# Editing a nanobody against a Verrucomicrobiota transcriptional regulator

The starting design is a 118-residue nanobody that uses its CDRs and framework to sit against a transcriptional regulator from Verrucomicrobiota, possibly just one domain of that protein. All structures and binding effects here come from computation, not from experiments.

Target: MITLGTTLRCNLPPRHIWVVLSDPQRTGGDILMVNMTSLTEECVDDLCVLGPEDFDLLTHKTTVAYSRHRAGPIAGLQGLIDNGSFSVVKPVARAMLLKILDGARKSPQLPAARKALLG

Starting nanobody: QVQLQESGGGLVQPGGSLRLSCIASGRSVSEFSMGWFRQVPGKERTFVSGISWSSGSTYYVNSVKGRFTISRDRAKNTVYLQMNSLKPEDTAVYYCAADDYNEIKFYWGQGTQVTVSS

Folding the sequences together gives this model.
């Protein structure tokens, strides 16, 4: 069941990890999700930097890519899980989810309409 | 908007080969991820293989590794699936898909039938 904190791997390369940042019962069925990508000096997203100590599926320094957020109906994501485009993986721990959400609330890369979907 | 057009399906004997093509049009695909999916009647569409347009990195489900190769030709806006050593269980409608990272959805082609039969 897709809910706040659901964690997914996209099977299309580059196979990023995605985290759902919305409770679809609160939002009425729309969700926002963000991915994790390698931290580089060119990254505009630097509010939530993570490493293997934060999430054991990470192998290196990583940033949460708020600039690459996606939003849409839960049924769309469910269809992509059902056809194998995304695989559900071990969810991020609650402490990590709260850290990611804090970054999302502060990020200039998320417009107000997108921030309304958080939590 | 992105339009995808598959071609290259057909009837082939077990052990044979086919090459599927998917031409993308309407927008530049330079930032897309592209993939092939297949559907057997009565079952859901399932992922087969994907490629990142920019990096060229690829991924395959285990059942096709070593037999199928996904590739791209950037000049032609085309993704290919070379299918070798075909088996009857590869029989399906094959769909091209594109992920443009904008919404929680993919773009889909119309499908091309692949039939592997004696």
């Amino acid at each position: 069941m897709i809910t706040l904190g659901t964690t997914l791997r996209c099977n299309l390369p580059p196979r990023h990890i995605w985290v759902v940042l919305s409770d679809p019962q609160r939002t009425g069925g729309d969700i926002l999700m963000v991915n994790m990508t390698s931290l580089t000096e060119e990254c505009v997203d630097d509010l939530c930097v993570l490493g293997p100590e934060d999430f054991d599926l990470l192998t290196h320094k990583t940033t949460v890519a708020y600039s690459r957020h996606r939003a849409g109906p839960i049924a769309g994501l469910q269809g992509l899980i059902d056809n194998g485009s995304f695989s559900v993986v071990k969810p991020v721990a609650r402490a990590m989810l709260l850290k990611i959400l804090d970054g999302a609330r502060k990020s200039p890369q998320l417009p107000a309409a997108r921030k309304a979907l958080l939590g | 908007q992105v339009q995808l057009q598959e071609s290259g399906g057909g009837l082939v004997q077990p052990g044979g080969s086919l090459r599927l093509s998917c031409i993308a049009s309407g927008r530049s695909v330079s930032e897309f991820s592209m993939g092939w999916f297949r559907q057997v009647p009565g079952k859901e569409r399932t992922f087969v293989s994907g490629i990142s347009w920019s990096s060229g990195s690829t991924y395959y489900v285990n059942s096709v590794k070593g037999r199928f190769t996904i590739s791209r030709d950037r000049a032609k806006n085309t993704v290919y699936l070379q299918m070798n050593s075909l088996k009857p269980e590869d029989t399906a409608v094959y769909y091209c898909a594109a992920d443009d990272y904008n919404e929680i959805k993919f773009y889909w082609g119309q499908g091309t039938q692949v039939t592997v039969s004696s």

Numbering runs sequentially along each chain, without an antibody scheme. The binder's S33, S52 and Y59 meet the target's N11–R15 loop. In CDR3, D99 forms a salt bridge with target R70, Y101 lies against that arginine, and I104 and F106 cover a largely nonpolar patch that includes target L77 and L80. Framework F37 and F47 meet target N83, F47 through a backbone-to-backbone hydrogen bond. This design is the current lead at the outset.

## CDR2 and the target's P13 loop

The first variant, T58E with Y59M, is a much poorer predicted binder. Binder residue 58 goes from grazing target P13 to having no stable contact. M59 keeps the tyrosine's contacts with target P13 and R15 but misses N11, and the framework lets go of N83. A new salt bridge from binder E31 to target R68 apparently cannot compensate.

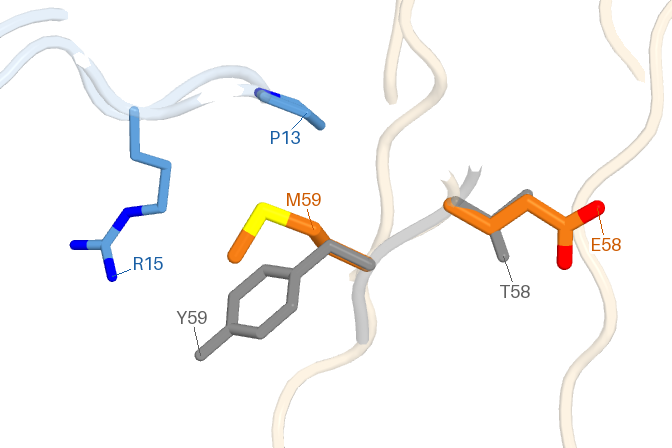
Y59M and T58E near target P13 and R15, with old side chains in gray (overlaid on the new pose), new ones in orange and target residues in blue. In every panel, a dashed line is a polar contact in that particular model; only those that persist from model to model count as bonds in the text.

For I51W with S52E, predicted binding is sharply reduced. Binder S52 rests on target P13 in the lead, while I51 only brushes it. The variant has no reliable pose, so crowding or a badly placed charge beside the proline remains a guess.

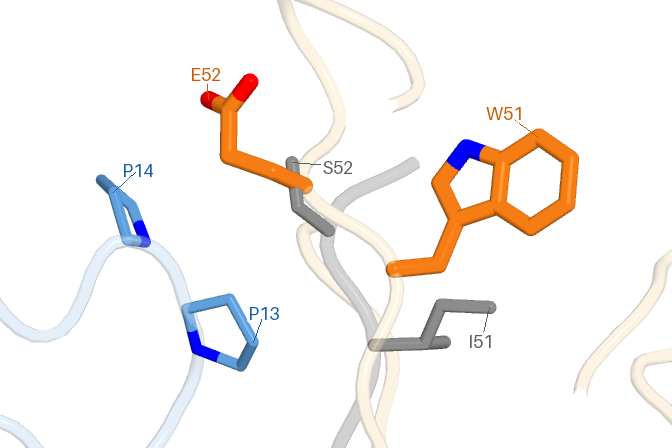
S52E and I51W beside target P13 and P14.

## CDR3 at R70, and the neighbouring loops

D99A with Y101P is predicted to be strongly deleterious. Alanine cannot make the salt bridge to target R70, and proline trades the tyrosine's R70 contact for target P14. The framework also loses N83. Removing both side-chain contacts with the arginine plausibly loosens CDR3.

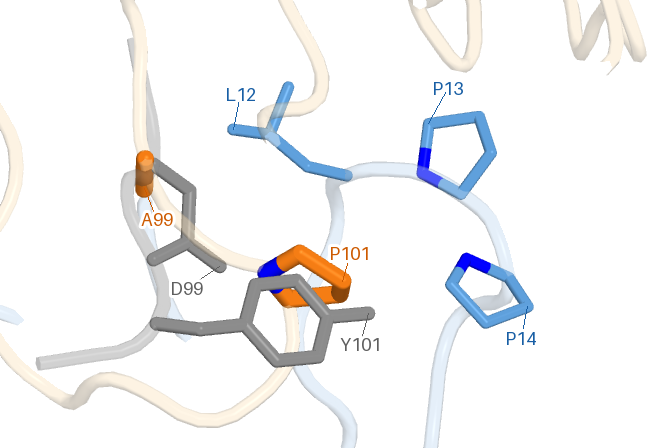
Y101P and D99A near target L12, P13 and P14, with the old binder overlaid on the new pose.

Combining S52Y and Y101T gives a far lower predicted affinity. Y52 extends its contact from target P13 to P14, and T101 replaces ring packing on target R70 with a backbone hydrogen bond. Although binder W108 picks up target N83, F37 and the F47 hydrogen bond both lose it.

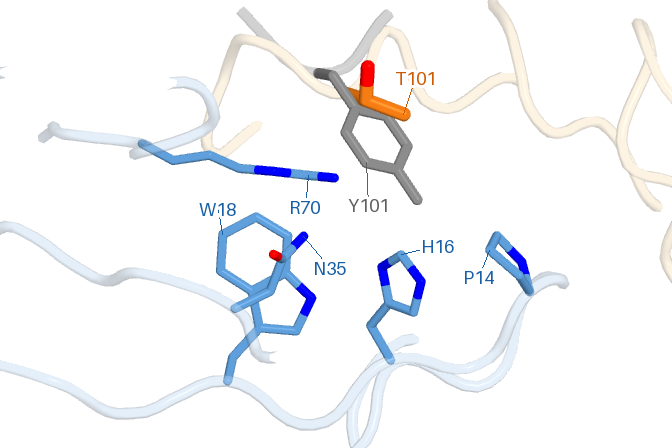
Y101T among target P14, W18 and R70.

The predicted effect of S33G with Y59L is strongly negative. Glycine gives up the serine's hydrogen bond to the backbone of target P13 and its packing on L12. Leucine retains only R15 of the tyrosine's partners. Both edits thin the coverage of this target loop, so either could be responsible.

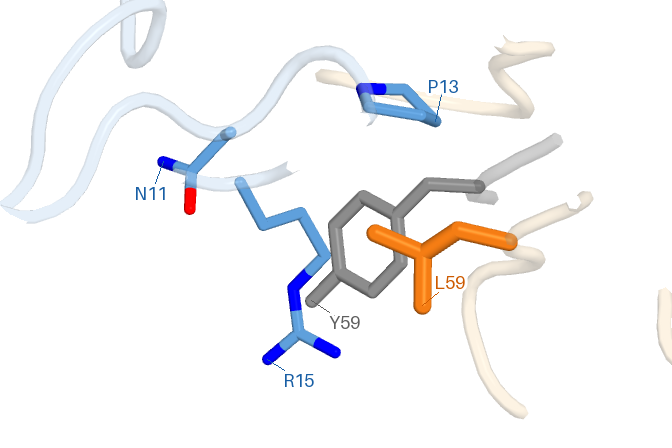
Y59L beside target N11, P13 and R15.

S52T plus Y101I also leaves predicted binding greatly reduced. T52 still sits on target P13, while I101 exchanges packing on target R70 for a backbone hydrogen bond. The framework's original N83 contacts disappear, as with T101, which hints that a short, branched side chain fits position 101 poorly, though binder residue 52 changes both times.

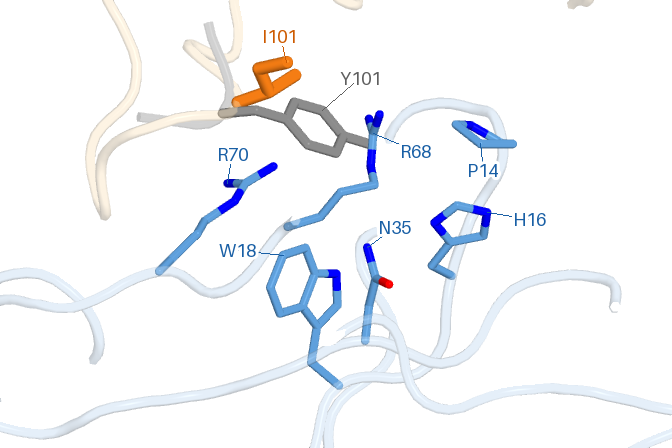
Y101I among target P14, W18, R68 and R70.

With M34V and Y101R, predicted binding is improved, and both edits enter the current lead. Binder residue 34 only grazes target L12 before and after. R101 replaces the tyrosine's packing on target R70 with light contacts to P14, W18, R68 and R70. Binder E103 gains a backbone hydrogen bond to target R70, I104 reaches target G76, and the N83 contacts survive.

An arginine beside target arginines is electrostatically surprising. Its long, flexible chain may let CDR3 settle where proline, threonine and isoleucine do not, but M34V could equally contribute.

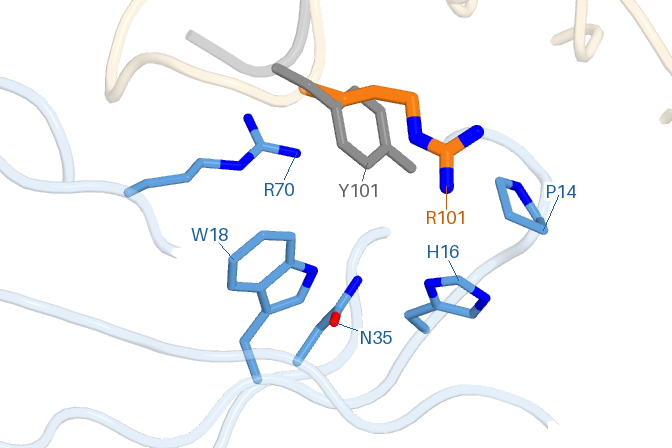
Y101R near target P14, W18 and R70.

Against this new lead, T58M with Y59V has a lower predicted affinity. M58 makes no lasting contact. Binder Y59 now also hydrogen-bonds to target R15, and valine loses that bond along with N11, keeping P13 and R15 packing. Like methionine and leucine, it probably lacks the ring's reach across the loop.

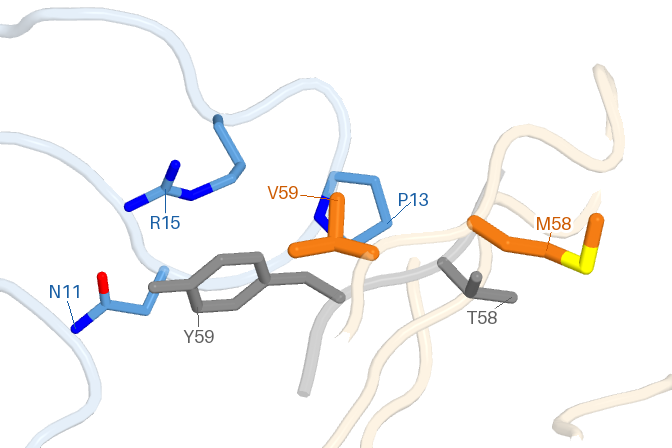
Y59V and T58M by target N11, P13 and R15.

## The nonpolar patch around L12 and L80

Together, N102Y, I104R and F106G are predicted to be highly deleterious. In the lead, N102 skims target H69 and R70, I104 nestles against target I31, M33, L77 and nearby residues, and F106 covers target L12, L80 and S85. No dependable pose emerges. Putting a charge into this greasy patch while deleting a ring is a likely cause.

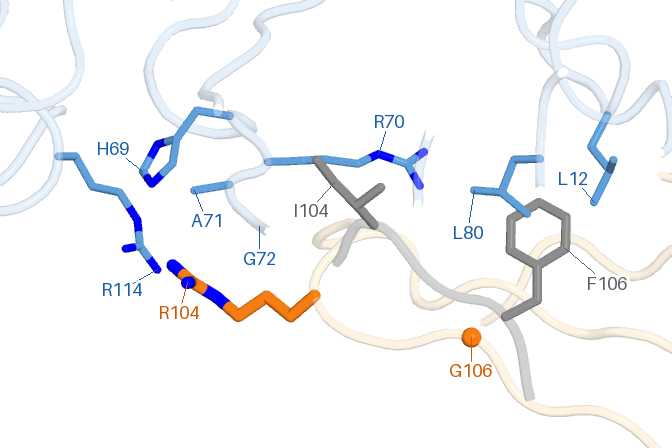
I104R and F106G laid onto the earlier pose, near target L12, R70, G72 and L80.

The I51Y and F106A variant is a poorer predicted binder. Y51 stays at the fringe of target P13. Alanine touches target G79 and L80 but abandons L12 and S85, and the pose shifts, moving binder F37 from target N83 to L12 and G84. The nanobody may be sliding to fill the space the ring leaves.

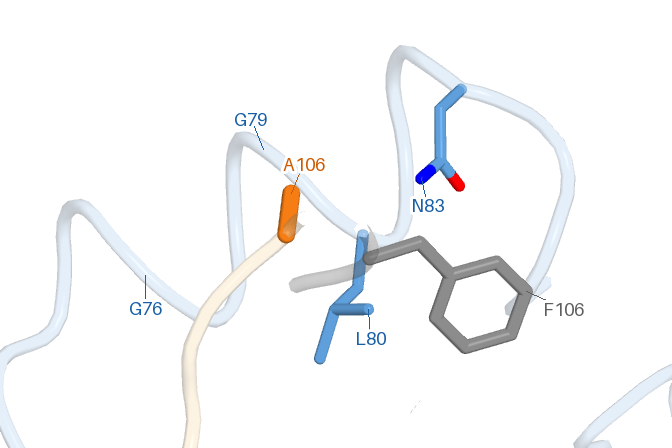
F106A near target G79, L80 and N83, with the old binder overlaid on the new pose.

G35S with K105T has a strongly negative predicted effect. Binder G35 and K105 make only glancing contact with target L12 and L80, respectively, and the variant cannot be placed with confidence. Such slight contacts do not explain the result, though there may be little room for a side chain at 35.

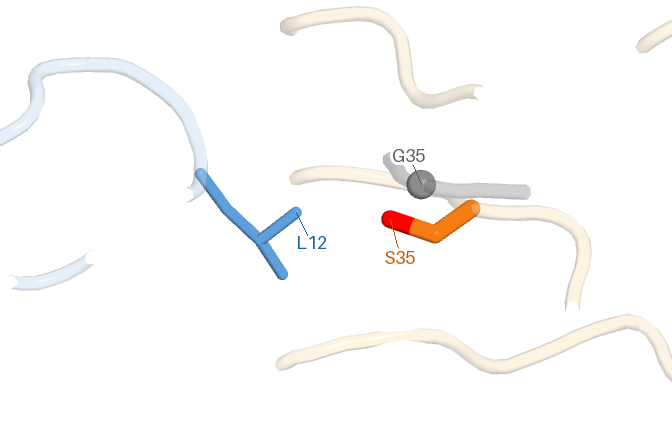
G35S beside target L12.

## CDR1 and its partners around L12

Predicted affinity is much lower for S33H with Y59D. Histidine keeps the serine's L12 contact and hydrogen bond to P13 on the target, and adds packing on P13 and P14. Aspartate forms a salt bridge with target R15 but loses N11. The framework again releases N83, so attractive local contacts may come at the expense of the overall fit.

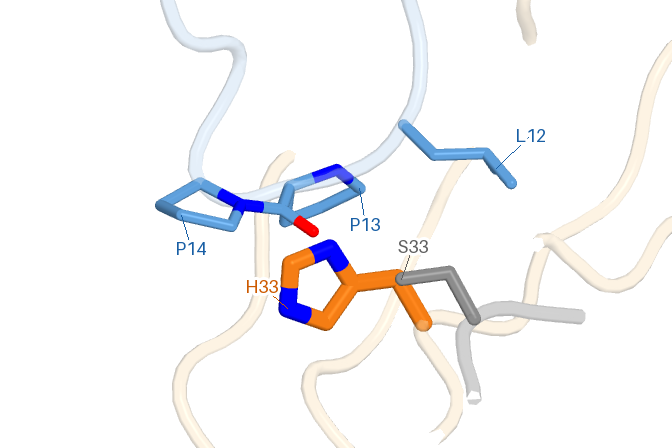
S33H against target L12, P13 and P14.

G35Y, D99G and N102R make a far poorer predicted binder. They put a large ring where glycine skims target L12, remove the acid paired with target R70, and add a positive charge near that arginine. Any of these could hurt, and without a credible pose they cannot be separated.

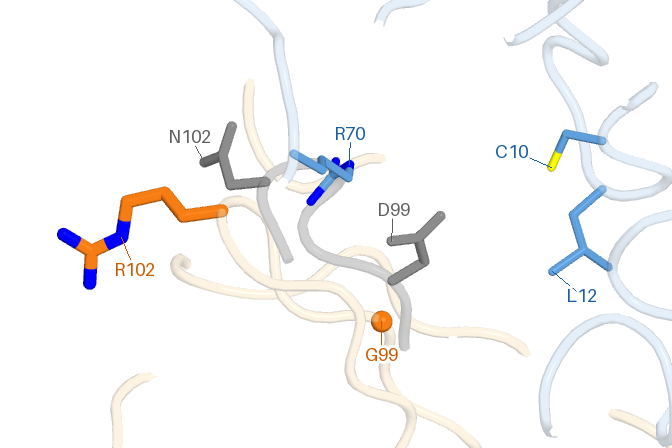
N102R and D99G near target C10, L12 and R70.

For S33I with F106Y, predicted binding is heavily reduced, and the pose is again uncertain. Isoleucine cannot supply the serine's side-chain hydrogen bond to target P13. Tyrosine adds a hydroxyl to a ring that sits between target L12 and L80, where a polar group may be costly to bury.

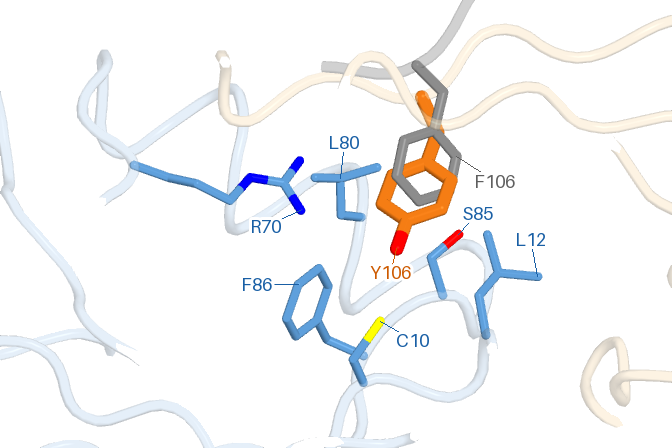
F106Y among target L12, L80, S85 and F86.

## CDR3 along the target helix

The combination of E103D, I104V and F106L is predicted to be beneficial, and all three join the current lead. D103 preserves the backbone hydrogen bond to target R70. V104 keeps only target G72 and G76 from the isoleucine's broad footprint, and L106 keeps only L80. Binder D99 now packs on target L12 as S33 leaves it, and the N83 contacts hold.

A shrinking footprint does not readily explain the gain. Smaller but still nonpolar side chains may seat more comfortably, though no single edit can take the credit.

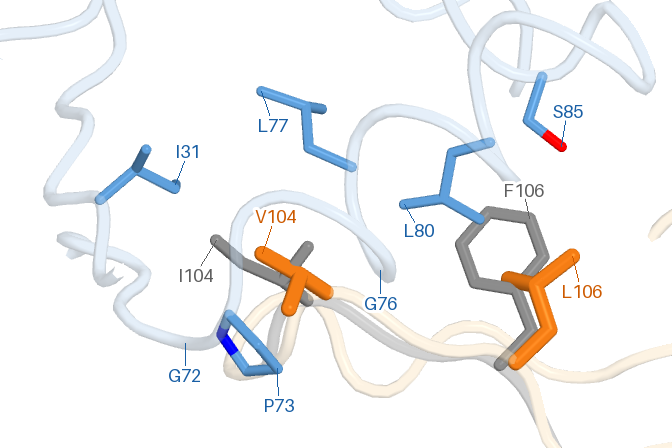
I104V and F106L near target G72, G76, L77 and L80.

S57N with L106R has a strongly negative predicted effect. Binder S57 only brushes target P13, whereas L106 lies against target L80. With no trustworthy pose to inspect, the likelier culprit is the charge introduced on that nonpolar surface.

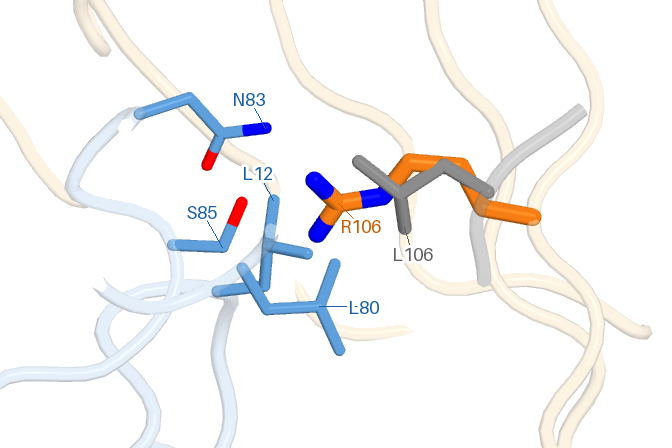
L106R laid onto the earlier pose, near target L12, L80, N83 and S85.

## What this target wants from a binder

The best design overall carries M34V, Y101R, E103D, I104V and F106L. It is a better predicted binder than the start, with a confidently modelled interface.

Final nanobody: QVQLQESGGGLVQPGGSLRLSCIASGRSVSEFSVGWFRQVPGKERTFVSGISWSSGSTYYVNSVKGRFTISRDRAKNTVYLQMNSLKPEDTAVYYCAADDRNDVKLYWGQGTQVTVSS

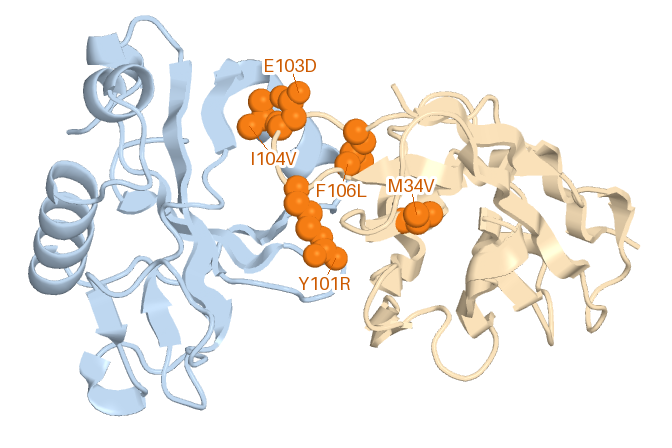
The final complex, with the target in pale blue, the binder in pale orange and side chains that differ from the start as orange spheres.

The predictions favor keeping the binder's aromatic F37 and F47 against target N83. Both improved variants preserve these contacts, and every poorer variant with a usable pose loses the F37 one. Along the target's N11–R15 loop, they favor small, polar serines at binder positions 33 and 52, glycine at 35, and tyrosine at 59 to span N11, P13 and R15.

At target R70, the favored binder arrangement is an acidic D99, a backbone hydrogen bond from 103, and arginine at 101, the last tested only alongside V34. Like charges remain between binder R101 and target R68, and between binder E44 and target D82. Toward target G72, G76 and L80, the predictions favor medium-sized nonpolar side chains, with valine at binder 104 and leucine at 106.

Since edits always come in groups, the warnings are inferences: avoid charge at 104 or 106, a tiny or polar residue at 106, and extra bulk or new salt bridges that cost the framework its hold on target N83.